# Side-chain swaps in a minibinder for an HTH asnC-type protein

The target is an HTH asnC-type domain-containing protein from Methylobacterium variabile.

Target sequence: MKLTNLDGRIIKLLSEDSRMPALRIAELLGEPESTVRGRINRLVEAKVIEFVAQTNPIEMGFSTWVMIGLKVVLADLSTIVAELEALDEVYFVAMTTGGYDVMFNAVFENNTELHRFIVEKLGAIDGIRETNTFHYLAVPKRKIAFLPISDHDKATERKRGTQA

Starting binder: SVDVRNMSPQEFNRFLEQLFNQLLREAAAEAARDPAFRTPGGRRLQRRRIRAVLRRYFHPWSAAQ

Co-folded model of the target and the binder:
């Protein structure tokens, strides 16, 4: 999907208030409400944006928050990823380059539940060669609402007027 | 035979991960020298043995508070 300037302006407003009504967005941007609603629907259909409640694991009582890196048998990579995707404790899975083949994030009520997960869930997954668990001490930033690059370029261009 | 009763949570986290990785390496070496462990049944047997060993050292953190 190709993003328009209007899409970027809509996304910026929604990143500040995801519950802003299309009518209000239209008023702020000087566009017809039907146009804004149509662009939002297309952004959702194209999976450029998604509306969900984001929760804070610490405030929900999850005291153990980890990132786990895996080295895996290459032939098993896609199966391992699918198995991880199915686990409720796991909320992010990525295939990576570098020192690990897969990295994922998970939350647990406490260390006992992390250990049970390692033993019963990871211990049941075929094709894992090595694990490395990174316990988060703090997560001061969790931003996942990205602005289109063209809007960044416009803001940067105003500031670049002073450089070589 | 390792006594985990006196480990801190951090020590136990490190121990469990080291043990798991050791068992994974041993399973890979076994499968490299014996094709029976590259079959679905052999692979299931290896996973069951790994879990059985790990279960021996499970530490109830609620008792360590």
């Amino acid at each position: 999907m190709k993003l328009t300037n209007l899409d970027g302006r809509i996304i910026k407003l929604l990143s500040e208030d995801s519950r802003m009504p299309a009518l209000r967005i239209a008023e702020l941007l000087g566009e017809p409400e039907s146009t804004v609603r149509g662009r939002i629907n297309r952004l959702v259909e194209a999976k450029v944006i998604e509306f969900v409640a984001q929760t804070n694991p610490i405030e929900m009582g999850f005291s153990t928050w980890v990132m786990i890196g895996l080295k895996v048998v290459l032939a098993d990579l896609s199966t391992i990823v699918a198995e991880l995707e199915a686990l409720d404790e796991v909320y992010f899975v990525a295939m990576t380059t570098g020192g690990y083949d897969v990295m994922f994030n998970a939350v647990f009520e406490n260390n006992t539940e992390l250990h049970r997960f390692i033993v019963e869930k990871l211990g049941a997954i075929d094709g894992i060669r090595e694990t490395n668990t990174f316990h988060y001490l703090a997560v001061p930033k969790r931003k996942i609402a990205f602005l289109p690059i063209s809007d960044h370029d416009k803001a940067t261009e105003r500031k670049r007027g002073t450089q070589a | 035979s390792v006594d985990v009763r006196n480990m801190s949570p951090q020590e136990f986290n490190r121990f469990l991960e080291q043990l798991f990785n050791q068992l994974l390496r041993e399973a890979a070496a076994e499968a490299a020298r014996d094709p029976a462990f590259r079959t679905p049944g052999g692979r299931r047997l290896q996973r069951r043995r790994i879990r059985a060993v790990l279960r021996r050292y499970f530490h109830p953190w609620s008792a360590a508070q």

Every structure and binding outcome here is a computed prediction, and none has been measured.

## 1. F12L

The first mutant, F12L, ranks worse than the starting design. In the binder's first helix, F12 rests against the target's H115, and leucine still reaches it. Elsewhere, binder W61 loses touch with H115, while binder P9 and N13 add contacts. A flat aromatic ring may suit the histidine better than a smaller, branched side chain.

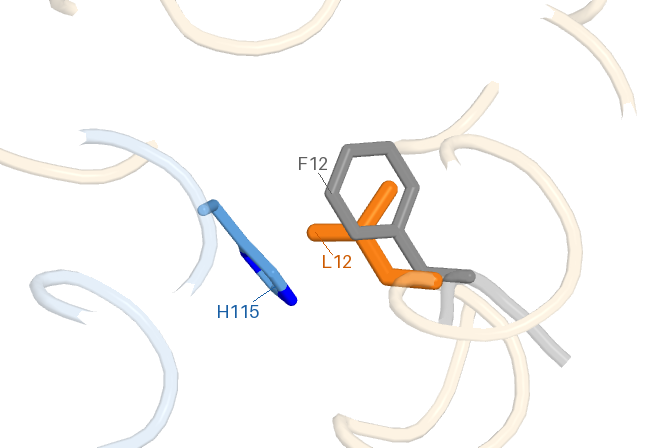
The F12L swap beside target H115, with the old side chain in gray, the new one in orange and target residues in blue. The close-ups each come from a single predicted structure, whose polar contacts are dashed; the text counts only contacts that most of the models share.

## 2. L24E and R55N

Together, L24E and R55N are predicted to weaken binding sharply. Binder L24, in the first helix, lies against target I128 and R129, while R55, in the second, forms a salt bridge with target E120. The mutant cannot be placed reliably on the target. A charge at a greasy contact or the loss of an ion pair could each be responsible.

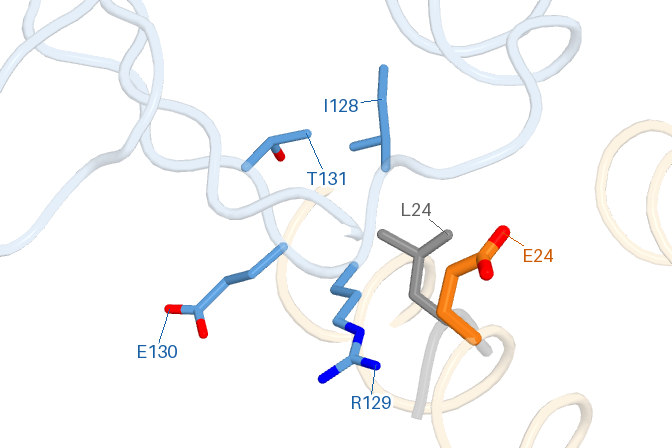
L24E with target I128, R129, E130 and T131.

## 3. F12N and F20M

The predicted effect of F12N with F20M is negative. The new asparagine still meets target H115. In the first helix, binder F20 spanned target I118, L122, G123 and T131, but methionine keeps only L122. Binder N21 also loses its hydrogen bond to the T131 side chain. Thinner coverage of this largely nonpolar patch is a plausible cause, though the F12 swap may contribute.

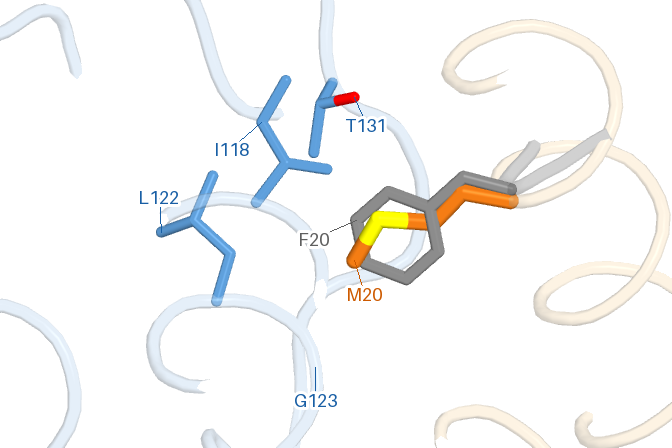
F20M with target I118, L122, G123 and T131.

## 4. F20Q

On its own, F20Q ranks far worse. The binder gives up the ring covering target I118 and L122, and no trustworthy binding arrangement emerges. Glutamine's polar amide is probably a poor partner for these hydrocarbon side chains, which cannot replace its hydrogen bonds to water.

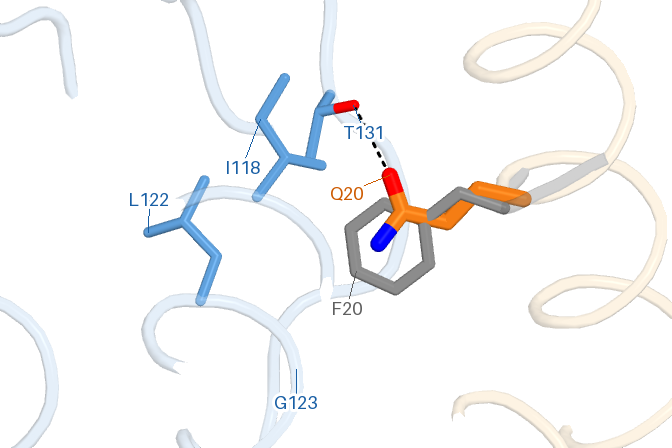
F20Q with target I118, L122, G123 and T131.

## 5. R51M and L54F

Combining R51M with L54F is predicted to destabilize the complex severely. Both sit in the binder's second helix. R51 lay along target V119, G123 and A124 and donated a hydrogen bond to the G123 backbone, while L54 touched V119. Methionine cannot make that bond, and phenylalanine may crowd the valine. With the mutant's placement uncertain, neither explanation can be singled out.

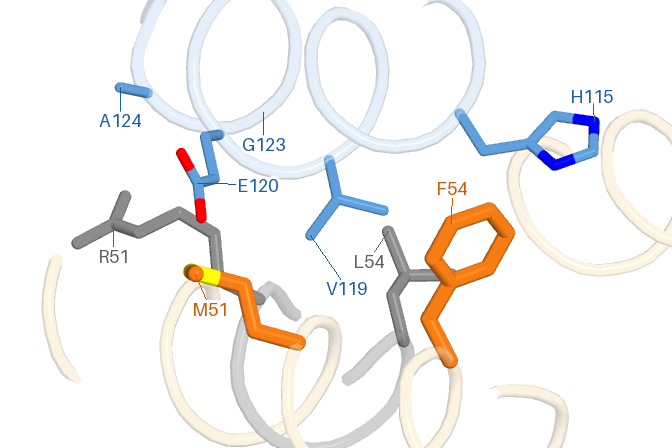
R51M and L54F with target H115, V119, E120, G123 and A124.

## 6. F20W and H59E

The mutant carrying F20W and H59E ranks about level with the running best, still the starting design, and is not kept. Tryptophan covers the same target residues as phenylalanine, although binder E17 and N21 lose hydrogen bonds to target T131. Binder H59 only grazed target T112, and glutamate finds no lasting partner. Alongside the methionine and glutamine results, this suggests that position 20 needs a broad aromatic face.

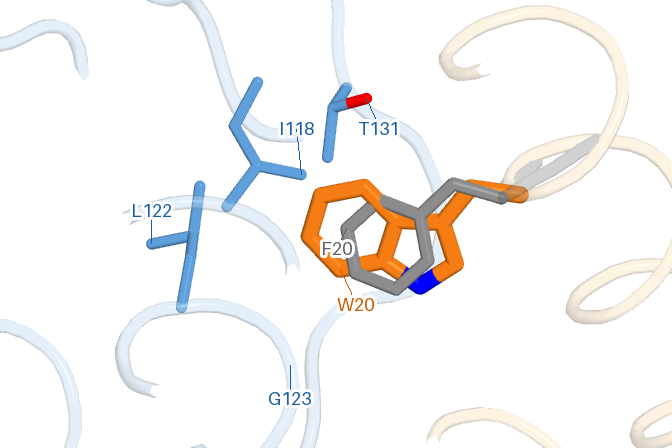
F20W with target I118, L122, G123 and T131.

## 7. L54F and F58L

With L54F and F58L, the binder is predicted to bind much more weakly. Its L54 sat against target V119, and F58, a turn further along, against T112, H115 and R116. Exchanging the two side chains preserves composition but leaves no dependable model of the complex, so the location of the bulk seems to matter. Both mutants containing L54F fare badly, but neither tests it alone.

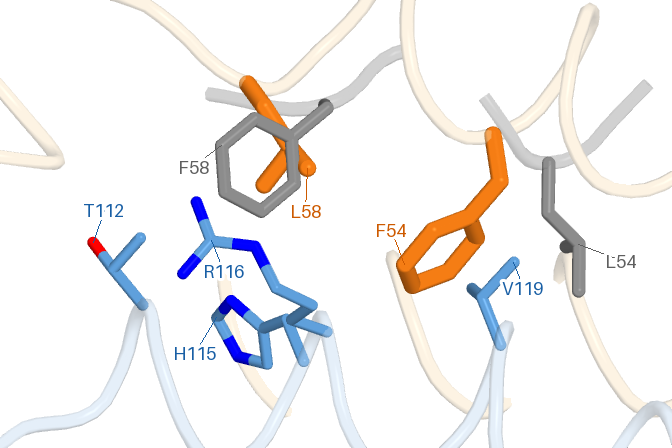
F58L and L54F with target T112, H115, R116 and V119.

## 8. L24E

Taken alone, L24E has a strongly negative predicted effect. The binder again has no well-defined position, even with R55 intact. This swap is therefore enough to account for mutant 2, leaving the cost of R55N unknown. Target R129 might look like a partner for glutamate, but the site appears to prefer a nonpolar group against I128.

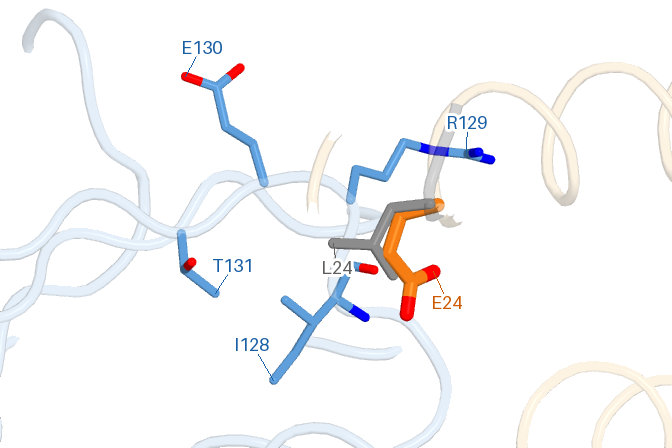
L24E with target I128, R129, E130 and T131.

## 9. L24P

L24P ranks far worse than the running best, and the prediction cannot settle on how it docks. Proline lacks leucine's reach toward target I128 and R129. It also has no backbone NH to donate a helical hydrogen bond, so it may distort the binder's first helix as well.

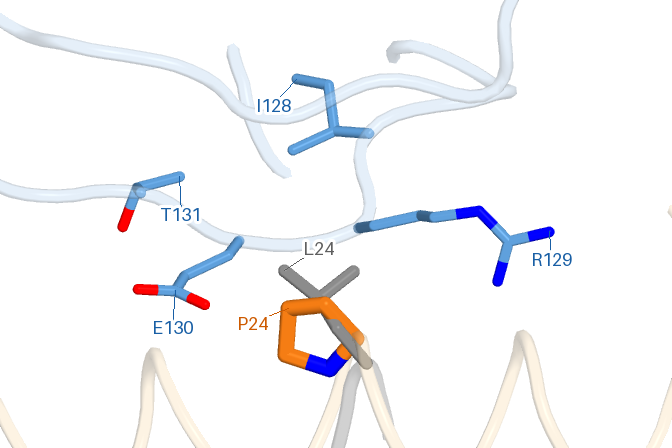
L24P, laid onto the earlier design's pose, with target I128, R129, E130 and T131.

## 10. P60A

P60A ranks far better and becomes the running best. Binder P60 only brushed target T112, and alanine makes no consistent contact, so direct interactions do not explain the gain. Alanine favors helices and may steady the end of the second helix, between binder F58 and W61.

Elsewhere, binder P9, N13 and L16 gain contacts with target N111, H115 and V119, respectively. Binder R47 loses target I125, and R51 loses its hydrogen bond to G123. Later mutants all carry A60.

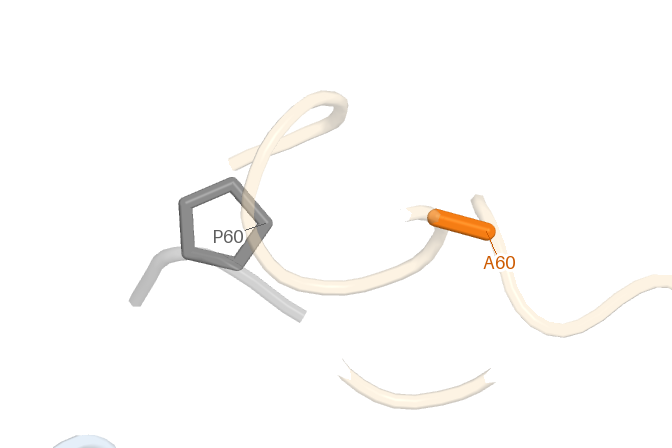
P60A, with the old binder laid onto the new pose and no target residue close enough to draw.

## 11. V2I and R43A

Adding V2I and R43A is predicted to weaken binding. Binder position 2 lies in a loop and has no persistent target contact with either side chain. R43, in the second helix, formed salt bridges with target D76 and D126, whereas alanine scarcely reaches D126. Losing a long, positive side chain beside these acids is the likelier cause, although the swaps are not separated.

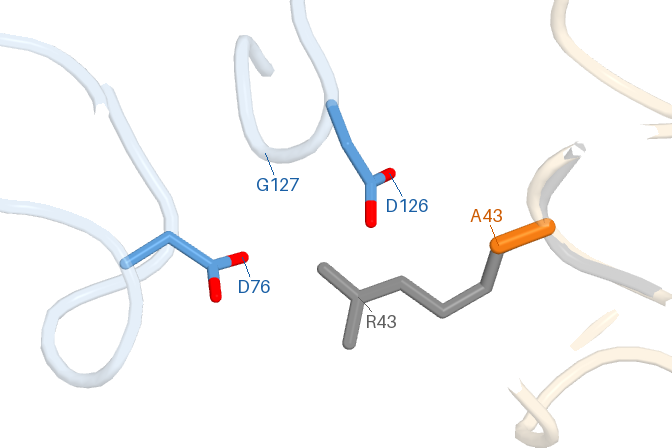
R43A with target D76, D126 and G127.

## 12. R51K

The conservative swap R51K ranks worse. In the running best, the binder's arginine lies against target G123 and A124. Lysine leaves them and forms a salt bridge with target E120, already the partner of binder R55. Arginine's flat tip may fit over these small residues in a way that the new ion pair cannot make up for.

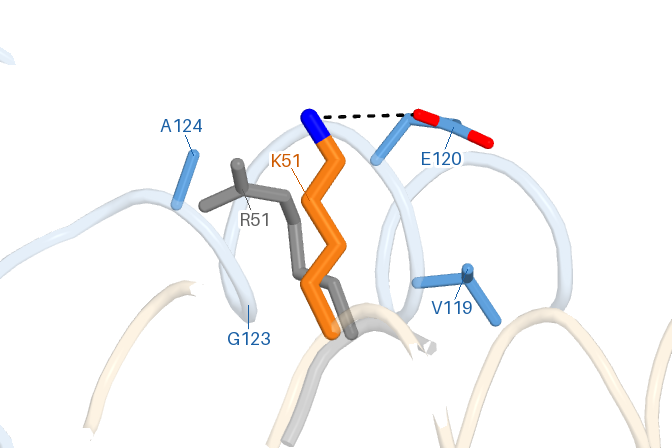
R51K with target V119, E120, G123 and A124.

## 13. R43K

R43K leaves predicted binding essentially unchanged, so arginine stays. Lysine keeps contact with target D126 but loses the salt bridges to it and D76, while binder R51 regains its hydrogen bond to the target's G123 backbone. Those particular salt bridges thus seem dispensable. Given the alanine mutant, a long, positive side chain near D126 may be enough.

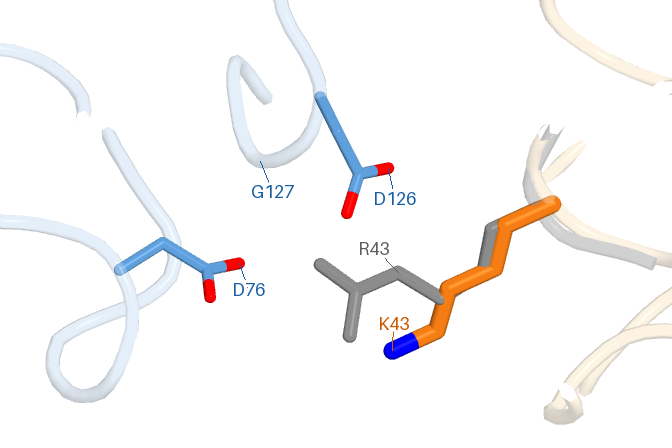
R43K with target D76, D126 and G127.

## 14. E17Y and R47Y

The double swap E17Y and R47Y is predicted to destabilize the complex greatly. Binder E17 lay along the target strand from T131 to T133, hydrogen bonding to its backbone and the T133 side chain. Binder R47 bonded to the target's A124 backbone and paired with D126. No convincing complex is found for the mutant. Bulky, neutral tyrosines probably cannot reproduce these polar links, though either swap could dominate.

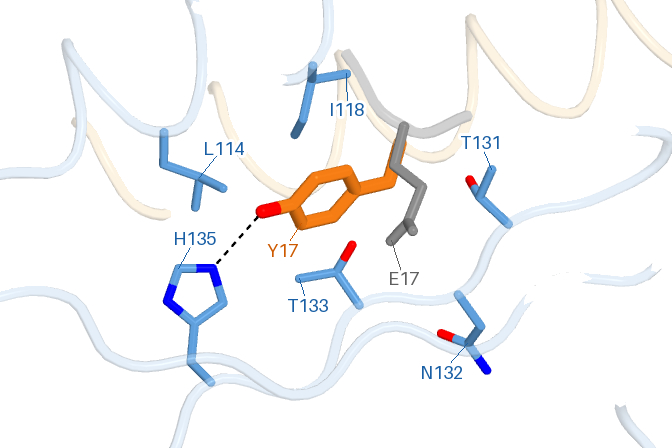
E17Y with target L114, I118, T131, N132, T133 and H135.

## 15. N13H and S62E

With N13H and S62E, the binder is predicted to bind more tightly, and this mutant becomes the running best. In the first helix, N13 hydrogen bonded to target H115 and H135. Histidine trades those bonds for one to T133 and nestles against target L114, H115, T133 and H135.

In the second helix, S62 hardly met target T112, but glutamate rests against it and forms a salt bridge with target R116. Binder P9 and R51 also gain hydrogen bonds involving backbone atoms, with target H115 and G123 respectively. The fuller packing and the new ion pair could both help, and their shares are unknown.

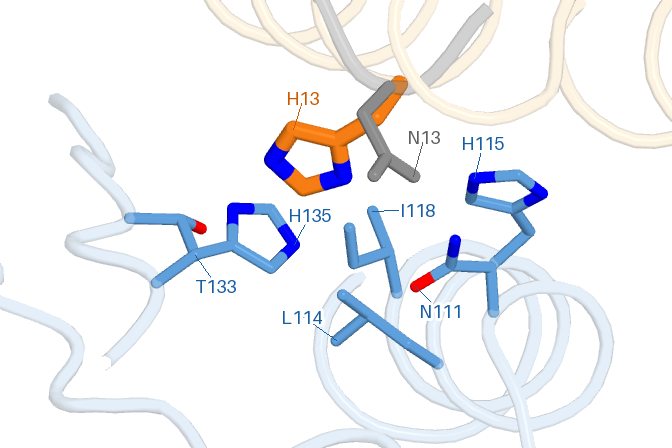
N13H with target N111, L114, H115, I118, T133 and H135.

## 16. L24I and R51K

Pairing L24I with R51K has a negative predicted effect. Isoleucine retains leucine's contacts with target I128 and R129, but lysine again abandons target G123 and A124 for E120. Binder F20 also loses contact with target I118. Since R51K ranked worse by itself, the isoleucine need not be at fault.

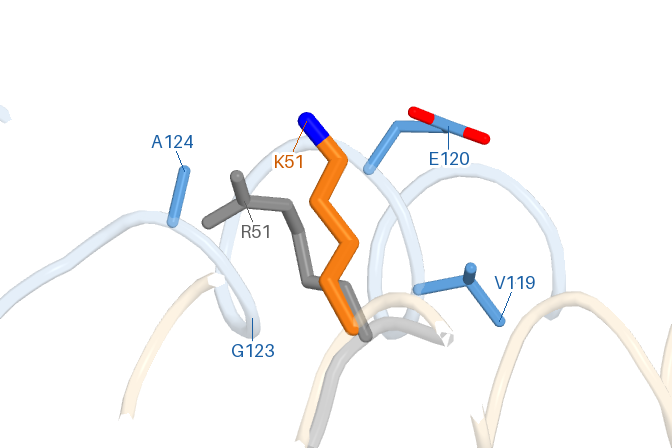
R51K with target V119, E120, G123 and A124.

## What this target wants from a binder

The best design overall is mutant 15, which carries N13H, P60A and S62E. It ranks far better than the start, and its interface is predicted with confidence.

Final binder: SVDVRNMSPQEFHRFLEQLFNQLLREAAAEAARDPAFRTPGGRRLQRRRIRAVLRRYFHAWEAAQ

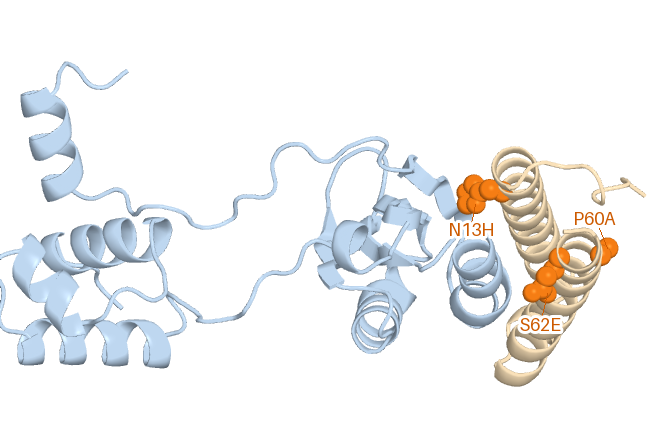
The final complex, with the target in pale blue, the binder in pale orange and the side chains that differ from the start as orange spheres.

The predictions favor a nonpolar center. Binder position 20 needs a broad aromatic side chain over target I118 and L122, and position 24 an aliphatic one against I128. Phenylalanine is preferred to leucine at position 12, beside target H115. Binder L16, L54, F58 and W61 cover more of the same target helix, though none was swapped alone.

Around that center, the models favor well-matched polar groups. Binder H13, E17 and N21 hydrogen bond to the target strand at T131 and T133. Arginine is preferred at position 51, against target G123 and A124, while position 43 accepts arginine or lysine near D126. Binder R47, R55 and E62 pair with target D126, E120 and R116, although their individual worth is untested.

The predictions argue against glutamine at binder position 20, glutamate or proline at 24, and lysine at 51, despite its new salt bridge. They also disfavor moving the aromatic bulk from 58 to 54, or putting tyrosines at both 17 and 47. Finally, they favor alanine over proline at position 60, where a residue that hardly meets the target gives the largest predicted gain.